# A minibinder for a Limosilactobacillus DUF4352 domain-containing protein

The binder covered a patch of loops and short stretches of strand on a DUF4352 domain-containing protein from Limosilactobacillus. This surface mixes nonpolar side chains with several negatively charged glutamates. All structures and binding changes described here came from computation, not experiment.

Target sequence: MKVNHYKVAPNKWTSSVGPLRFKITSVEYQKMKKSEANKPDNSGIDEAYKELNNHYYQVKVNYLVKNSSKKAVNPQHTIWMPEADNGQEFSTEMPSPDGGAVDTIIGTEAINPGNSRSGSITMLSNHKFTVKHFKFSIEEVLGNEGNHIAKGGVAELK

Starting binder, 75 residues: LQKQYIKLRKLAFLGRKTTPPVREEIKEIKHKIIGNLAEAEKNPNDEELQKKLIKEIDELLKEGMKIVKEDLKAQ

Computed backbone of the complex, before any changes:
């Protein structure tokens, strides 16, 4: 796949994990030059970013997450991790060669019952990768008090 | 509290790779951390409580990371 910069708009919902579903609104693939201007504005990525090559690969996924439960879901307490098509899981803790990720929803307030929230996750890697079969691994769906709402699972596009 | 949430996600990521008994132990540690984070967020202006909860969270994160790293090394 030849990728300098391109974007697709699936506009499709994942499978559910408990009360959570994700609508993948766009996926943007971009080959990046390492720079302060291009570094995501989140200190959680700092260690992984140092380990990236001078040119690296970025995939940005924009999504809408819907909470269909009668309880607020807290995105900071509910741990979810994106997985690329090749099986690479992303987190802020593993520098090169696996890269790292940041998600804008993490710094946001709870998702109230019945409501949706826009989010954006940016994955960075020294290796080219794709997310055609988007997967979010979710450990457990938790509320504001750390209260259990639902078992975890994998939210995925078919 | 952002730093603590970042470390929590790191602990969660590595914890997924541990053996089942250790994974359960890490799950309990994560729940304690999240409970303390929730309490700290509930009381943003209580400086003494904030210091106490942050210290407890940092100790739990340290404990969890040690357990995870030892289990991964043993594999």
């Amino acid at each position: 796949m030849k990728v300098n910069h391109y974007k697709v708009a699936p506009n499709k919902w994942t499978s559910s994990v408990g009360p959570l579903r994700f609508k993948i609104t766009s996926v943007e693939y971009q080959k990046m030059k390492k720079s302060e201007a291009n570094k995501p504005d989140n200190s959680g990525i700092d260690e992984a970013y140092k380990e990236l090559n001078n040119h690296y690969y970025q995939v940005k996924v924009n999504y809408l997450v819907k909470n269909s439960s009668k309880k607020a879901v807290n995105p900071q307490h509910t741990i979810w991790m994106p997985e690329a098509d090749n099986g690479q899981e992303f987190s802020t803790e593993m520098p090169s060669p696996d890269g790292g990720a940041v998600d804008t929803i993490i710094g946001t307030e709870a998702i109230n019952p019945g409501n949706s929230r826009s989010g954006s996750i940016t994955m960075l890697s020294n290796h080219k990768f794709t997310v055609k079969h988007f997967k979010f691994s979710i450990e457990e769906v938790l509320g504001n008090e750390g209260n259990h709402i639902a078992k975890g699972g994998v939210a995925e596009l078919k | 509290l952002q730093k603590q949430y970042i470390k929590l996600r790191k602990l969660a990521f590595l914890g997924r790779k541990t053996t089942p008994p250790v994974r359960e132990e890490i799950k309990e540690i994560k729940h304690k951390i999240i409970g303390n984070l929730a309490e700290a967020e509930k009381n943003p202006n209580d400086e003494e409580l904030q210091k106490k909860l942050i210290k407890e969270i940092d100790e739990l994160l340290k404990e969890g990371m040690k357990i995870v790293k030892e289990d991964l090394k043993a594999q």

Helix 1 of the starting binder lay across the target's Ile79, Met81 and the loop from Glu89 to Met94. Helix 2 met the target's His77, Glu139, Glu140 and Glu145. Each design was built from and compared with the current lead, the best design up to that point.

## Arginine in place of Ala12, methionine in place of Arg16

Summary for Arg12 with Met16: a predicted setback. In helix 1, Ala12 had rested on the target's Ile79, while the longer arginine also reached His77, Glu139 and the Gln76 backbone. Met16 touched the target's Glu139 but gave up arginine's packing on Met81 and salt bridge with Glu89, a loss that may have outweighed the gains.

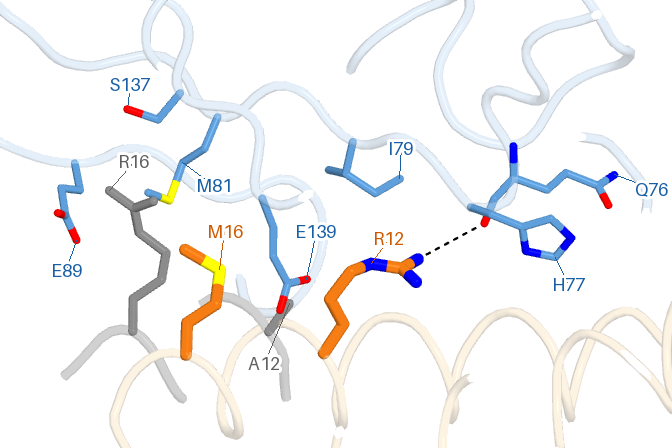
Arg12 and Met16 near the target's Ile79, Met81, Glu89 and Glu139, with old side chains gray, new ones orange and target residues blue. The close-ups each come from a single predicted structure, whose polar contacts are dashed; a bond that most other predictions lack is treated as absent in the text.

## Histidine in place of Arg16, glutamine in place of Ile34

This pair, when placed in the current lead, sharply weakened predicted binding. No reliable pose emerged. Histidine is shorter than arginine and mostly uncharged, so it may have been a poor partner for the target's Glu89. In helix 2, polar glutamine replaced a nonpolar contact with the target's His77.

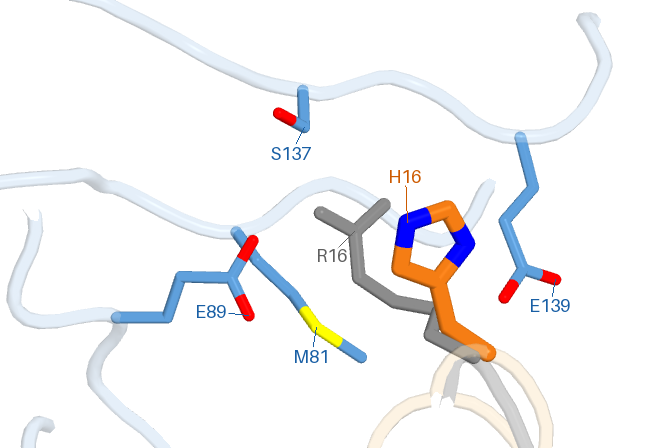
His16, overlaid on the earlier pose, near the target's Met81 and Glu89.

## Leucine in place of Phe13, methionine in place of Arg16, leucine in place of Ile34

This variant showed poorer predicted binding. Its placement was uncertain, leaving the new contacts unknown. The edits removed Phe13's broad ring from the target's Met81, Glu89, Ser91 and Met94, took away the charge at binder position 16, and reshaped the contact with the target's His77.

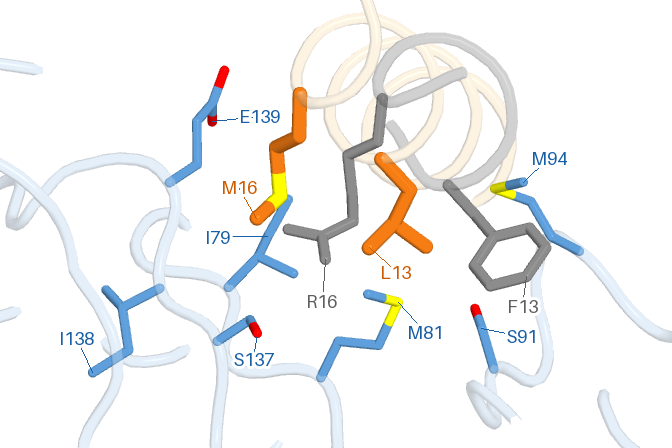
Leu13 and Met16 near the target's Met81, Ser91 and Met94.

## Tyrosine in place of Arg9, valine in place of Ala12, asparagine in place of Asp58

Summary for Tyr9, Val12 and Asn58: a large predicted setback. Arg9 had packed on the target's Ile106 and Ala12 on Ile79, while Asp58 in helix 3 had no steady contact. Without a dependable pose, the loss could not be traced to any one edit.

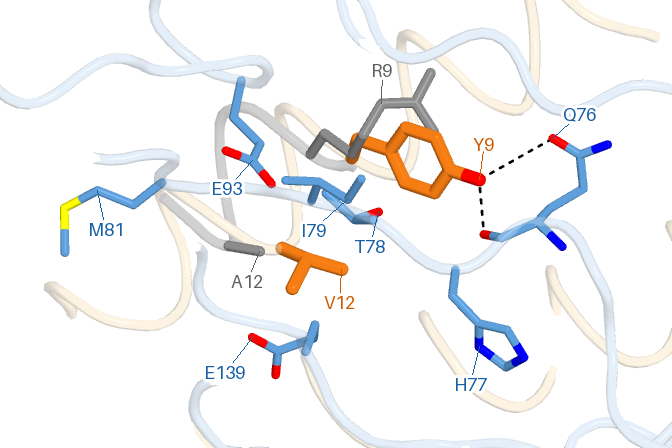
Tyr9 and Val12 near the target's Ile79, Met81 and Glu93.

## Alanine in place of Lys10 and Lys17, serine in place of Lys30

These edits shifted predicted binding strongly for the worse, and the pose became uncertain. Lys10 had lain against the target's Glu93, Lys17 had grazed Glu89, and Lys30 had formed a salt bridge with Glu139. Removing so much positive charge opposite an acidic surface probably cost attraction.

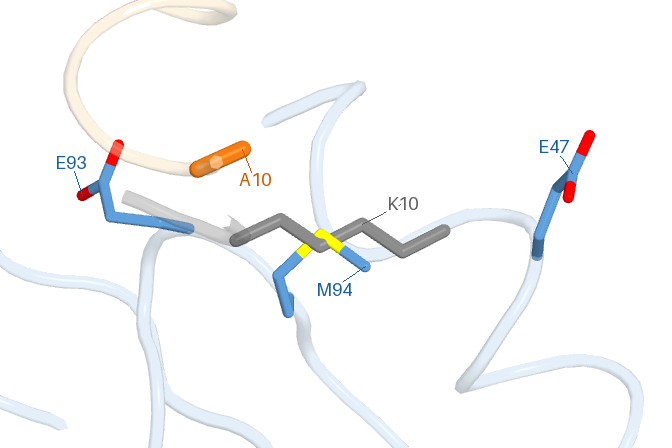
Ala10 near the target's Glu93 and Met94.

## Valine in place of Ala12, alanine in place of Glu70

This variant showed better predicted binding and became the current lead. Val12 kept alanine's contact with the target's Ile79 and added Met81, plausibly filling a small nonpolar gap. Position 70 in helix 3 had no steady contact either way, though losing a negative charge could also have helped.

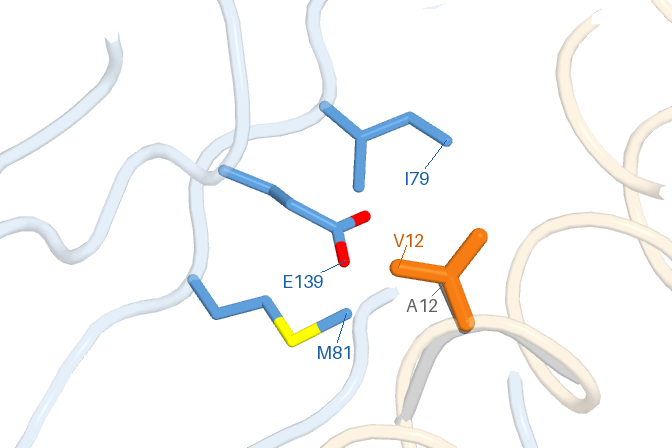
Val12 beside the target's Ile79 and Met81.

## Lysine in place of Tyr5, threonine in place of Ile34

Summary for Lys5 with Thr34: a major setback in the prediction. Tyr5 had packed on the target's Gln76 and His77 and hydrogen-bonded to the latter, which Ile34 touched from helix 2. No trustworthy pose remained, perhaps because both of these supports for the histidine were replaced together.

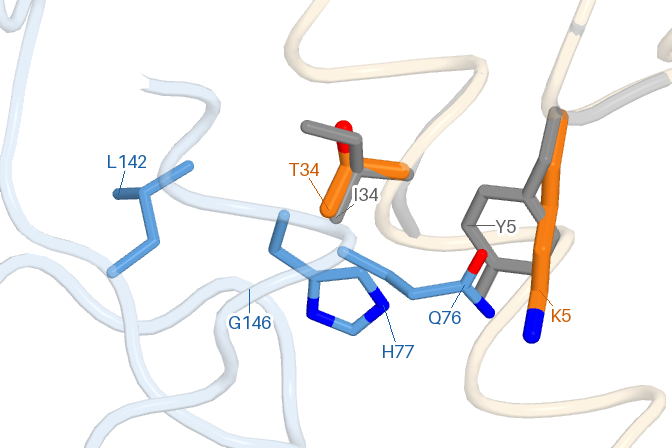
Lys5 and Thr34, overlaid on the earlier pose, near the target's Gln76 and His77.

## Valine in place of Tyr5, serine in place of Lys10, proline in place of Ala38

Placed in the current lead, this trio moved predicted binding unfavorably. Val5 kept the target's Gln76 but lost His77. Ser10 hydrogen-bonded to the target's Thr92 and Glu93 backbone, where lysine had only brushed Met94, and Pro38 added His77 to alanine's Glu145 contact. The missing tyrosine, or proline's tendency to disrupt a helix, may have outweighed these gains.

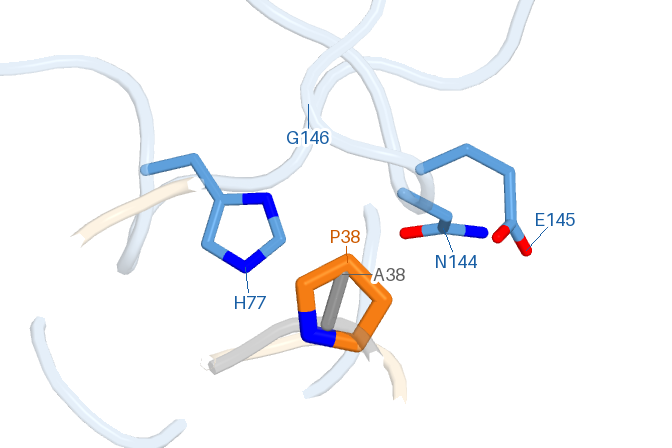
Pro38 near the target's His77 and Glu145.

## Histidine in place of Arg9, phenylalanine in place of Lys10

The His9 and Phe10 variant showed better predicted binding and took over as the current lead. His9 kept the target's Ile79 and exchanged Ile106 for Met81. Phe10 spread over the target's Glu93, Met94 and Pro95, a loop that lysine had hardly reached. That packing may explain the gain, which came even though the binder's Arg16 lost its Met81 and Glu89 contacts.

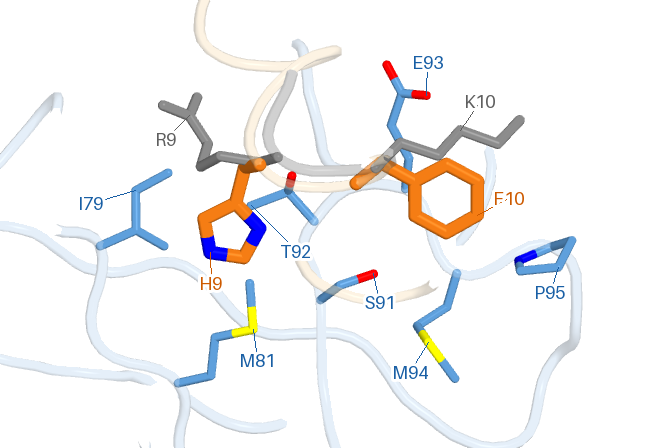
His9 and Phe10 near the target's Ile79, Met81, Glu93, Met94 and Pro95.

## Glutamate in place of Lys3, arginine in place of His9, lysine in place of Phe10

Summary for Glu3, Arg9 and Lys10: a computed setback. Arg9 returned to the target's Ile79 and Ile106, and Lys10 held only Glu93, giving up Met94 and Pro95. Binder position 3 made no steady contact, so reduced loop coverage was a plausible cause, although the charge reversal could have contributed.

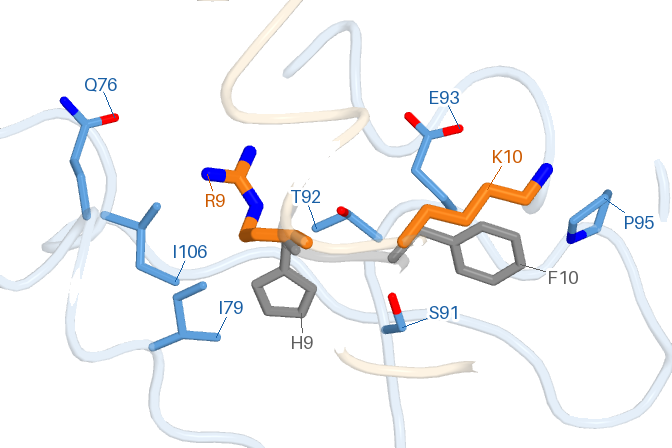
Arg9 and Lys10 near the target's Ile79, Glu93, Pro95 and Ile106.

## Arginine in place of His9, alanine in place of Val12, valine in place of Lys30

In the current lead, these edits lowered predicted binding. Arg9 traded the target's Met81 for Ile106 and a hydrogen bond to the Trp80 backbone. Ala12 only skimmed the target's Ile79 and Met81, and Val30 lost lysine's salt bridges with Glu139 and Glu140. A new bridge from the binder's Lys27 to Glu139 apparently did not compensate.

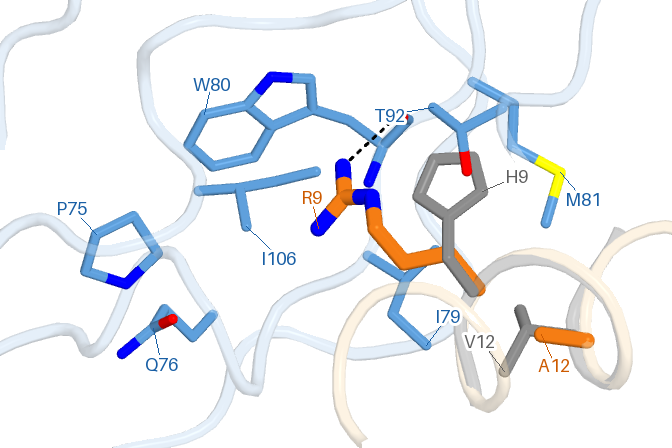
Arg9 and Ala12 near the target's Ile79, Trp80 and Met81.

## Arginine in place of His9, serine in place of Ala74

This variant showed essentially unchanged predicted binding, and the current lead was kept. Arg9 retained the target's Ile79 and replaced the Met81 contact with a hydrogen bond to the Trp80 backbone. Position 74 in helix 3 stayed off the interface. This suggested that the two preceding setbacks came mainly from edits other than Arg9.

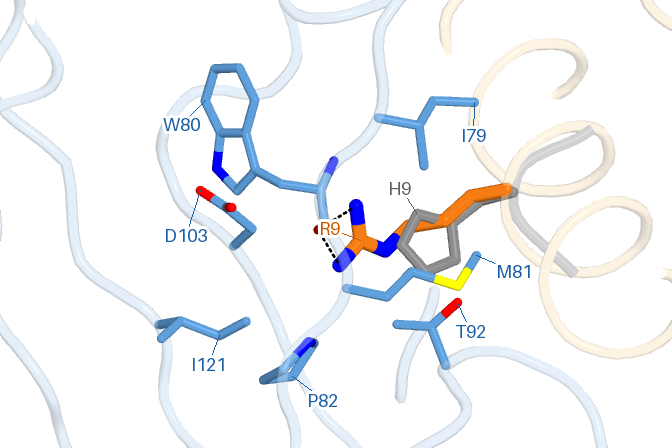
Arg9 near the target's Ile79, Trp80 and Met81.

## Lysine in place of Ile34, aspartate in place of Glu41

Summary for Lys34 with Asp41: a severe predicted setback. Position 34 left the target's His77 for Leu142 and a salt bridge with Glu139, while Asp41 lost glutamate's faint touch on His77. The binder shifted, and its Lys30 and His31 lost their bonds to the target's Glu140. The new charge pair seems to have come at the expense of the existing fit.

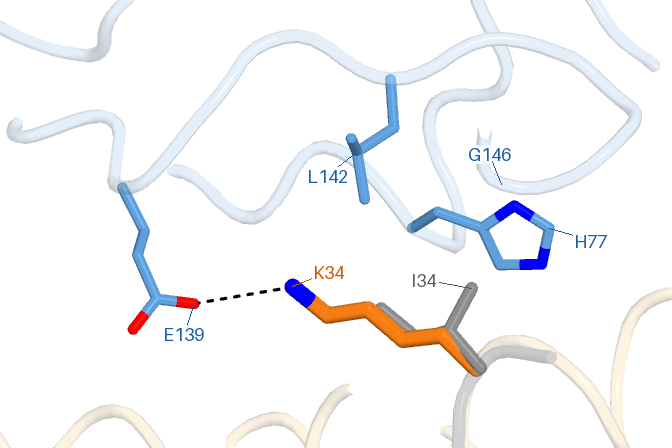
Lys34 near the target's His77, Glu139 and Leu142.

## Leucine in place of Phe10, glutamate in place of Phe13, arginine in place of Lys27

This set, when placed in the current lead, greatly reduced predicted binding. Leu10 retained only the target's Met94. Glu13 kept the target's Met81 and hydrogen-bonded to Ser91, but lost Glu89 and Phe90. Arg27 turned a glancing contact into a salt bridge with the target's Glu140, probably too little to offset the lost rings and a new negative charge near an acidic loop.

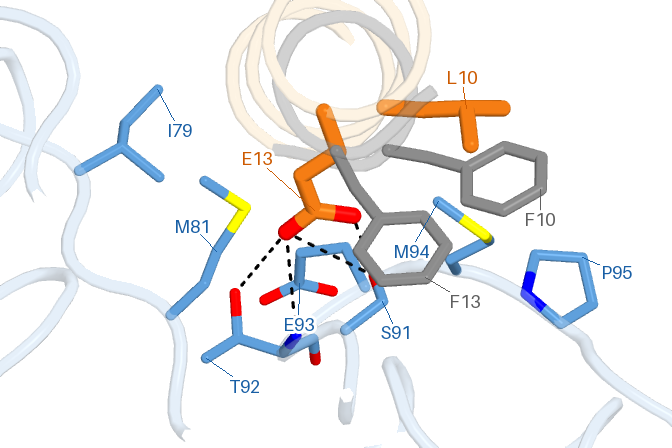
Leu10 and Glu13 near the target's Met81, Ser91 and Met94.

## Tryptophan in place of Lys17, arginine in place of Ala38

This variant showed much poorer predicted binding and could not be placed with confidence. Tryptophan could not preserve the salt bridge that Lys17 made with the target's Glu89 in the current lead. Arginine may also have been too large where Ala38 sat against the target's Glu145, despite the complementary charge.

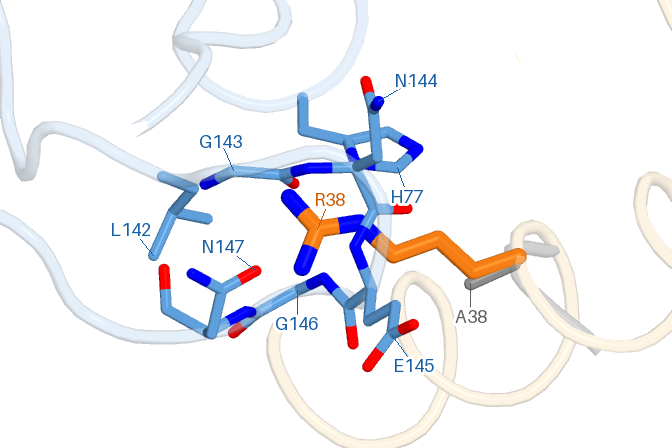
Arg38, overlaid on the earlier pose, near the target's Asn144, Glu145 and Gly146.

## Glutamine in place of His31, histidine in place of Glu41

Summary for Gln31 with His41: a neutral change in the prediction, so the current lead stayed. Gln31 lost the hydrogen bond to the target's Glu140, and His41, like glutamate, only skirted the region around His77. Either that bond mattered little, or new bonds from the binder's His9 to the target's Trp80 backbone and Ser91 balanced it.

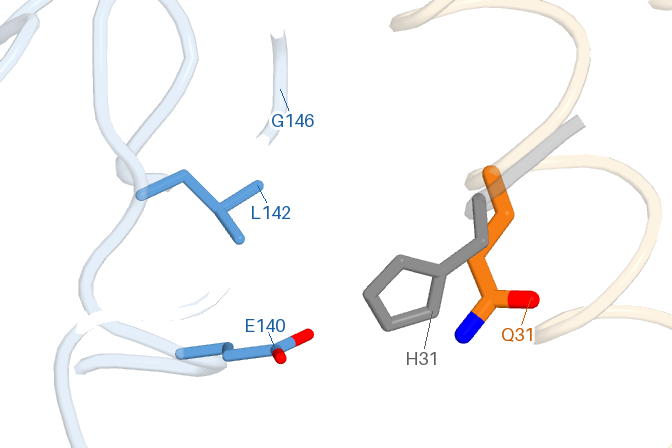
Gln31 near the target's Glu140 and Leu142.

## Methionine in place of Leu8, valine in place of Phe13

These helix 1 edits pushed predicted binding far below that of the current lead. Met8 left the target's Ile79 and scarcely reached Gln76. Val13 held the target's Met81 and Ser91 but not Glu89 or Phe90, and the binder's Val12 and Lys17 also lost contacts. The central packing appeared to need more than nonpolar character alone.

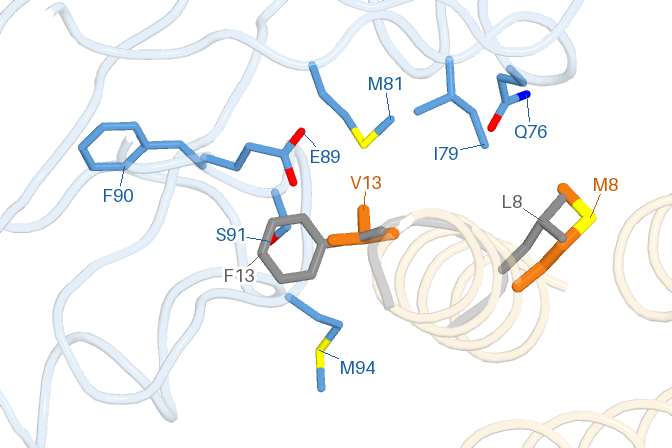
Met8 and Val13 near the target's Gln76, Ile79, Met81 and Phe90.

## Leucine in place of Ile6, valine in place of His9, methionine in place of Phe10

This variant showed far weaker predicted binding, with no credible pose. The original residues had together covered the target's Gly44, Ile79, Met81 and Glu93 through Pro95. The replacements differed in shape and offered no ring or good hydrogen-bonding group, but the cause remained unresolved.

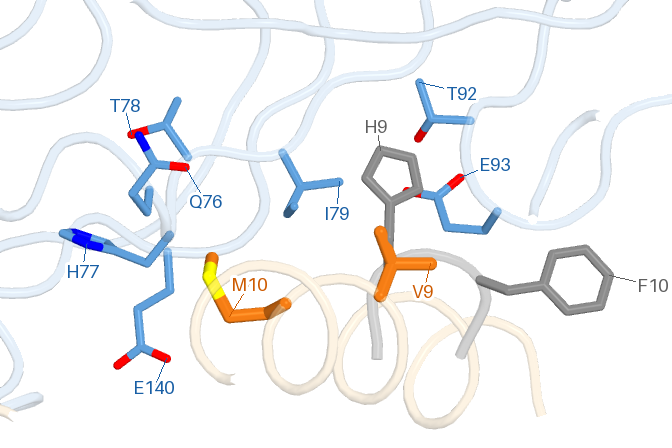
Val9 and Met10 near the target's Ile79, Thr92 and Glu93.

## Histidine in place of Phe10 and Lys27, valine in place of Ala38

Summary for His10, His27 and Val38: a predicted improvement, which became the current lead. His10 gave up the target's Met94 and Pro95 but kept Glu93 and hydrogen-bonded to Ser91. His27 hydrogen-bonded to the target's Glu139, which lysine had only grazed, and Val38 stayed on Glu145. The new polar bonds may have helped, though no edit was tested alone.

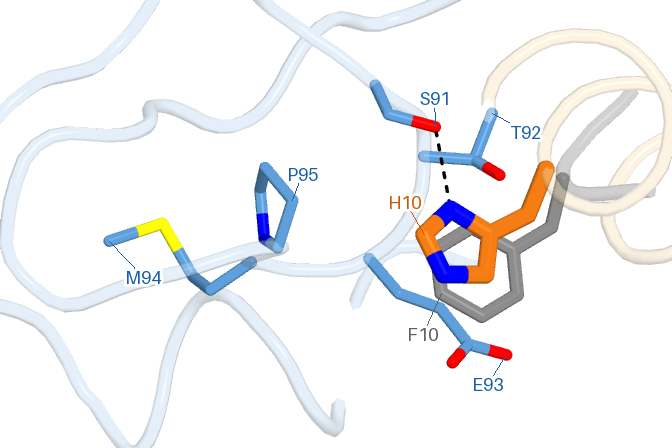
His10 near the target's Ser91, Glu93 and Pro95.

## The overall best design

The best design carried His9, His10, Val12, His27, Val38 and Ala70. Its interface was modelled with confidence, and its predicted binding was far better than that of the starting binder.

Final sequence: LQKQYIKLHHLVFLGRKTTPPVREEIHEIKHKIIGNLVEAEKNPNDEELQKKLIKEIDELLKEGMKIVKADLKAQ

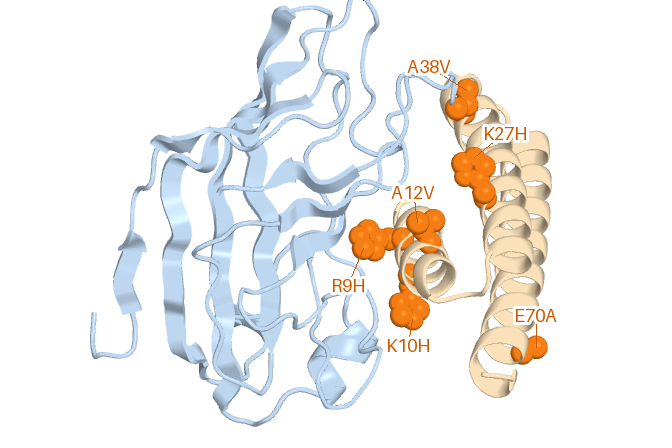
The final complex, with the target pale blue, the binder pale orange and side chains that differ from the start as orange spheres.

## What this target wants from a binder

The predictions favored close packing of helix 1 on the target's Ile79 and Met81, with leucine at binder position 8, compact valine at 12 and phenylalanine at 13. Position 9 accepted histidine or arginine, both able to bond to the target's Trp80 backbone. Position 10 did best with a ring, either phenylalanine or histidine, against the loop around the target's Glu93. The binder's Tyr5 and Ile34 flanked the target's His77, and every design that replaced either fared worse.

Around this center, the predictions favored positive or hydrogen-bonding side chains. The binder's Lys17 faced the target's Glu89, His27 and Lys30 faced Glu139, and Lys42 faced Glu145, while Arg16 ended up on Met81 and Ser137. Alanine or valine suited binder position 38, and His31 appeared replaceable.

Because edits always came in groups, these preferences are inferences. The predictions argued against shrinking Phe13, stripping positive charge opposite the target's glutamates, making binder position 34 polar, or putting proline or a bulky residue at 38.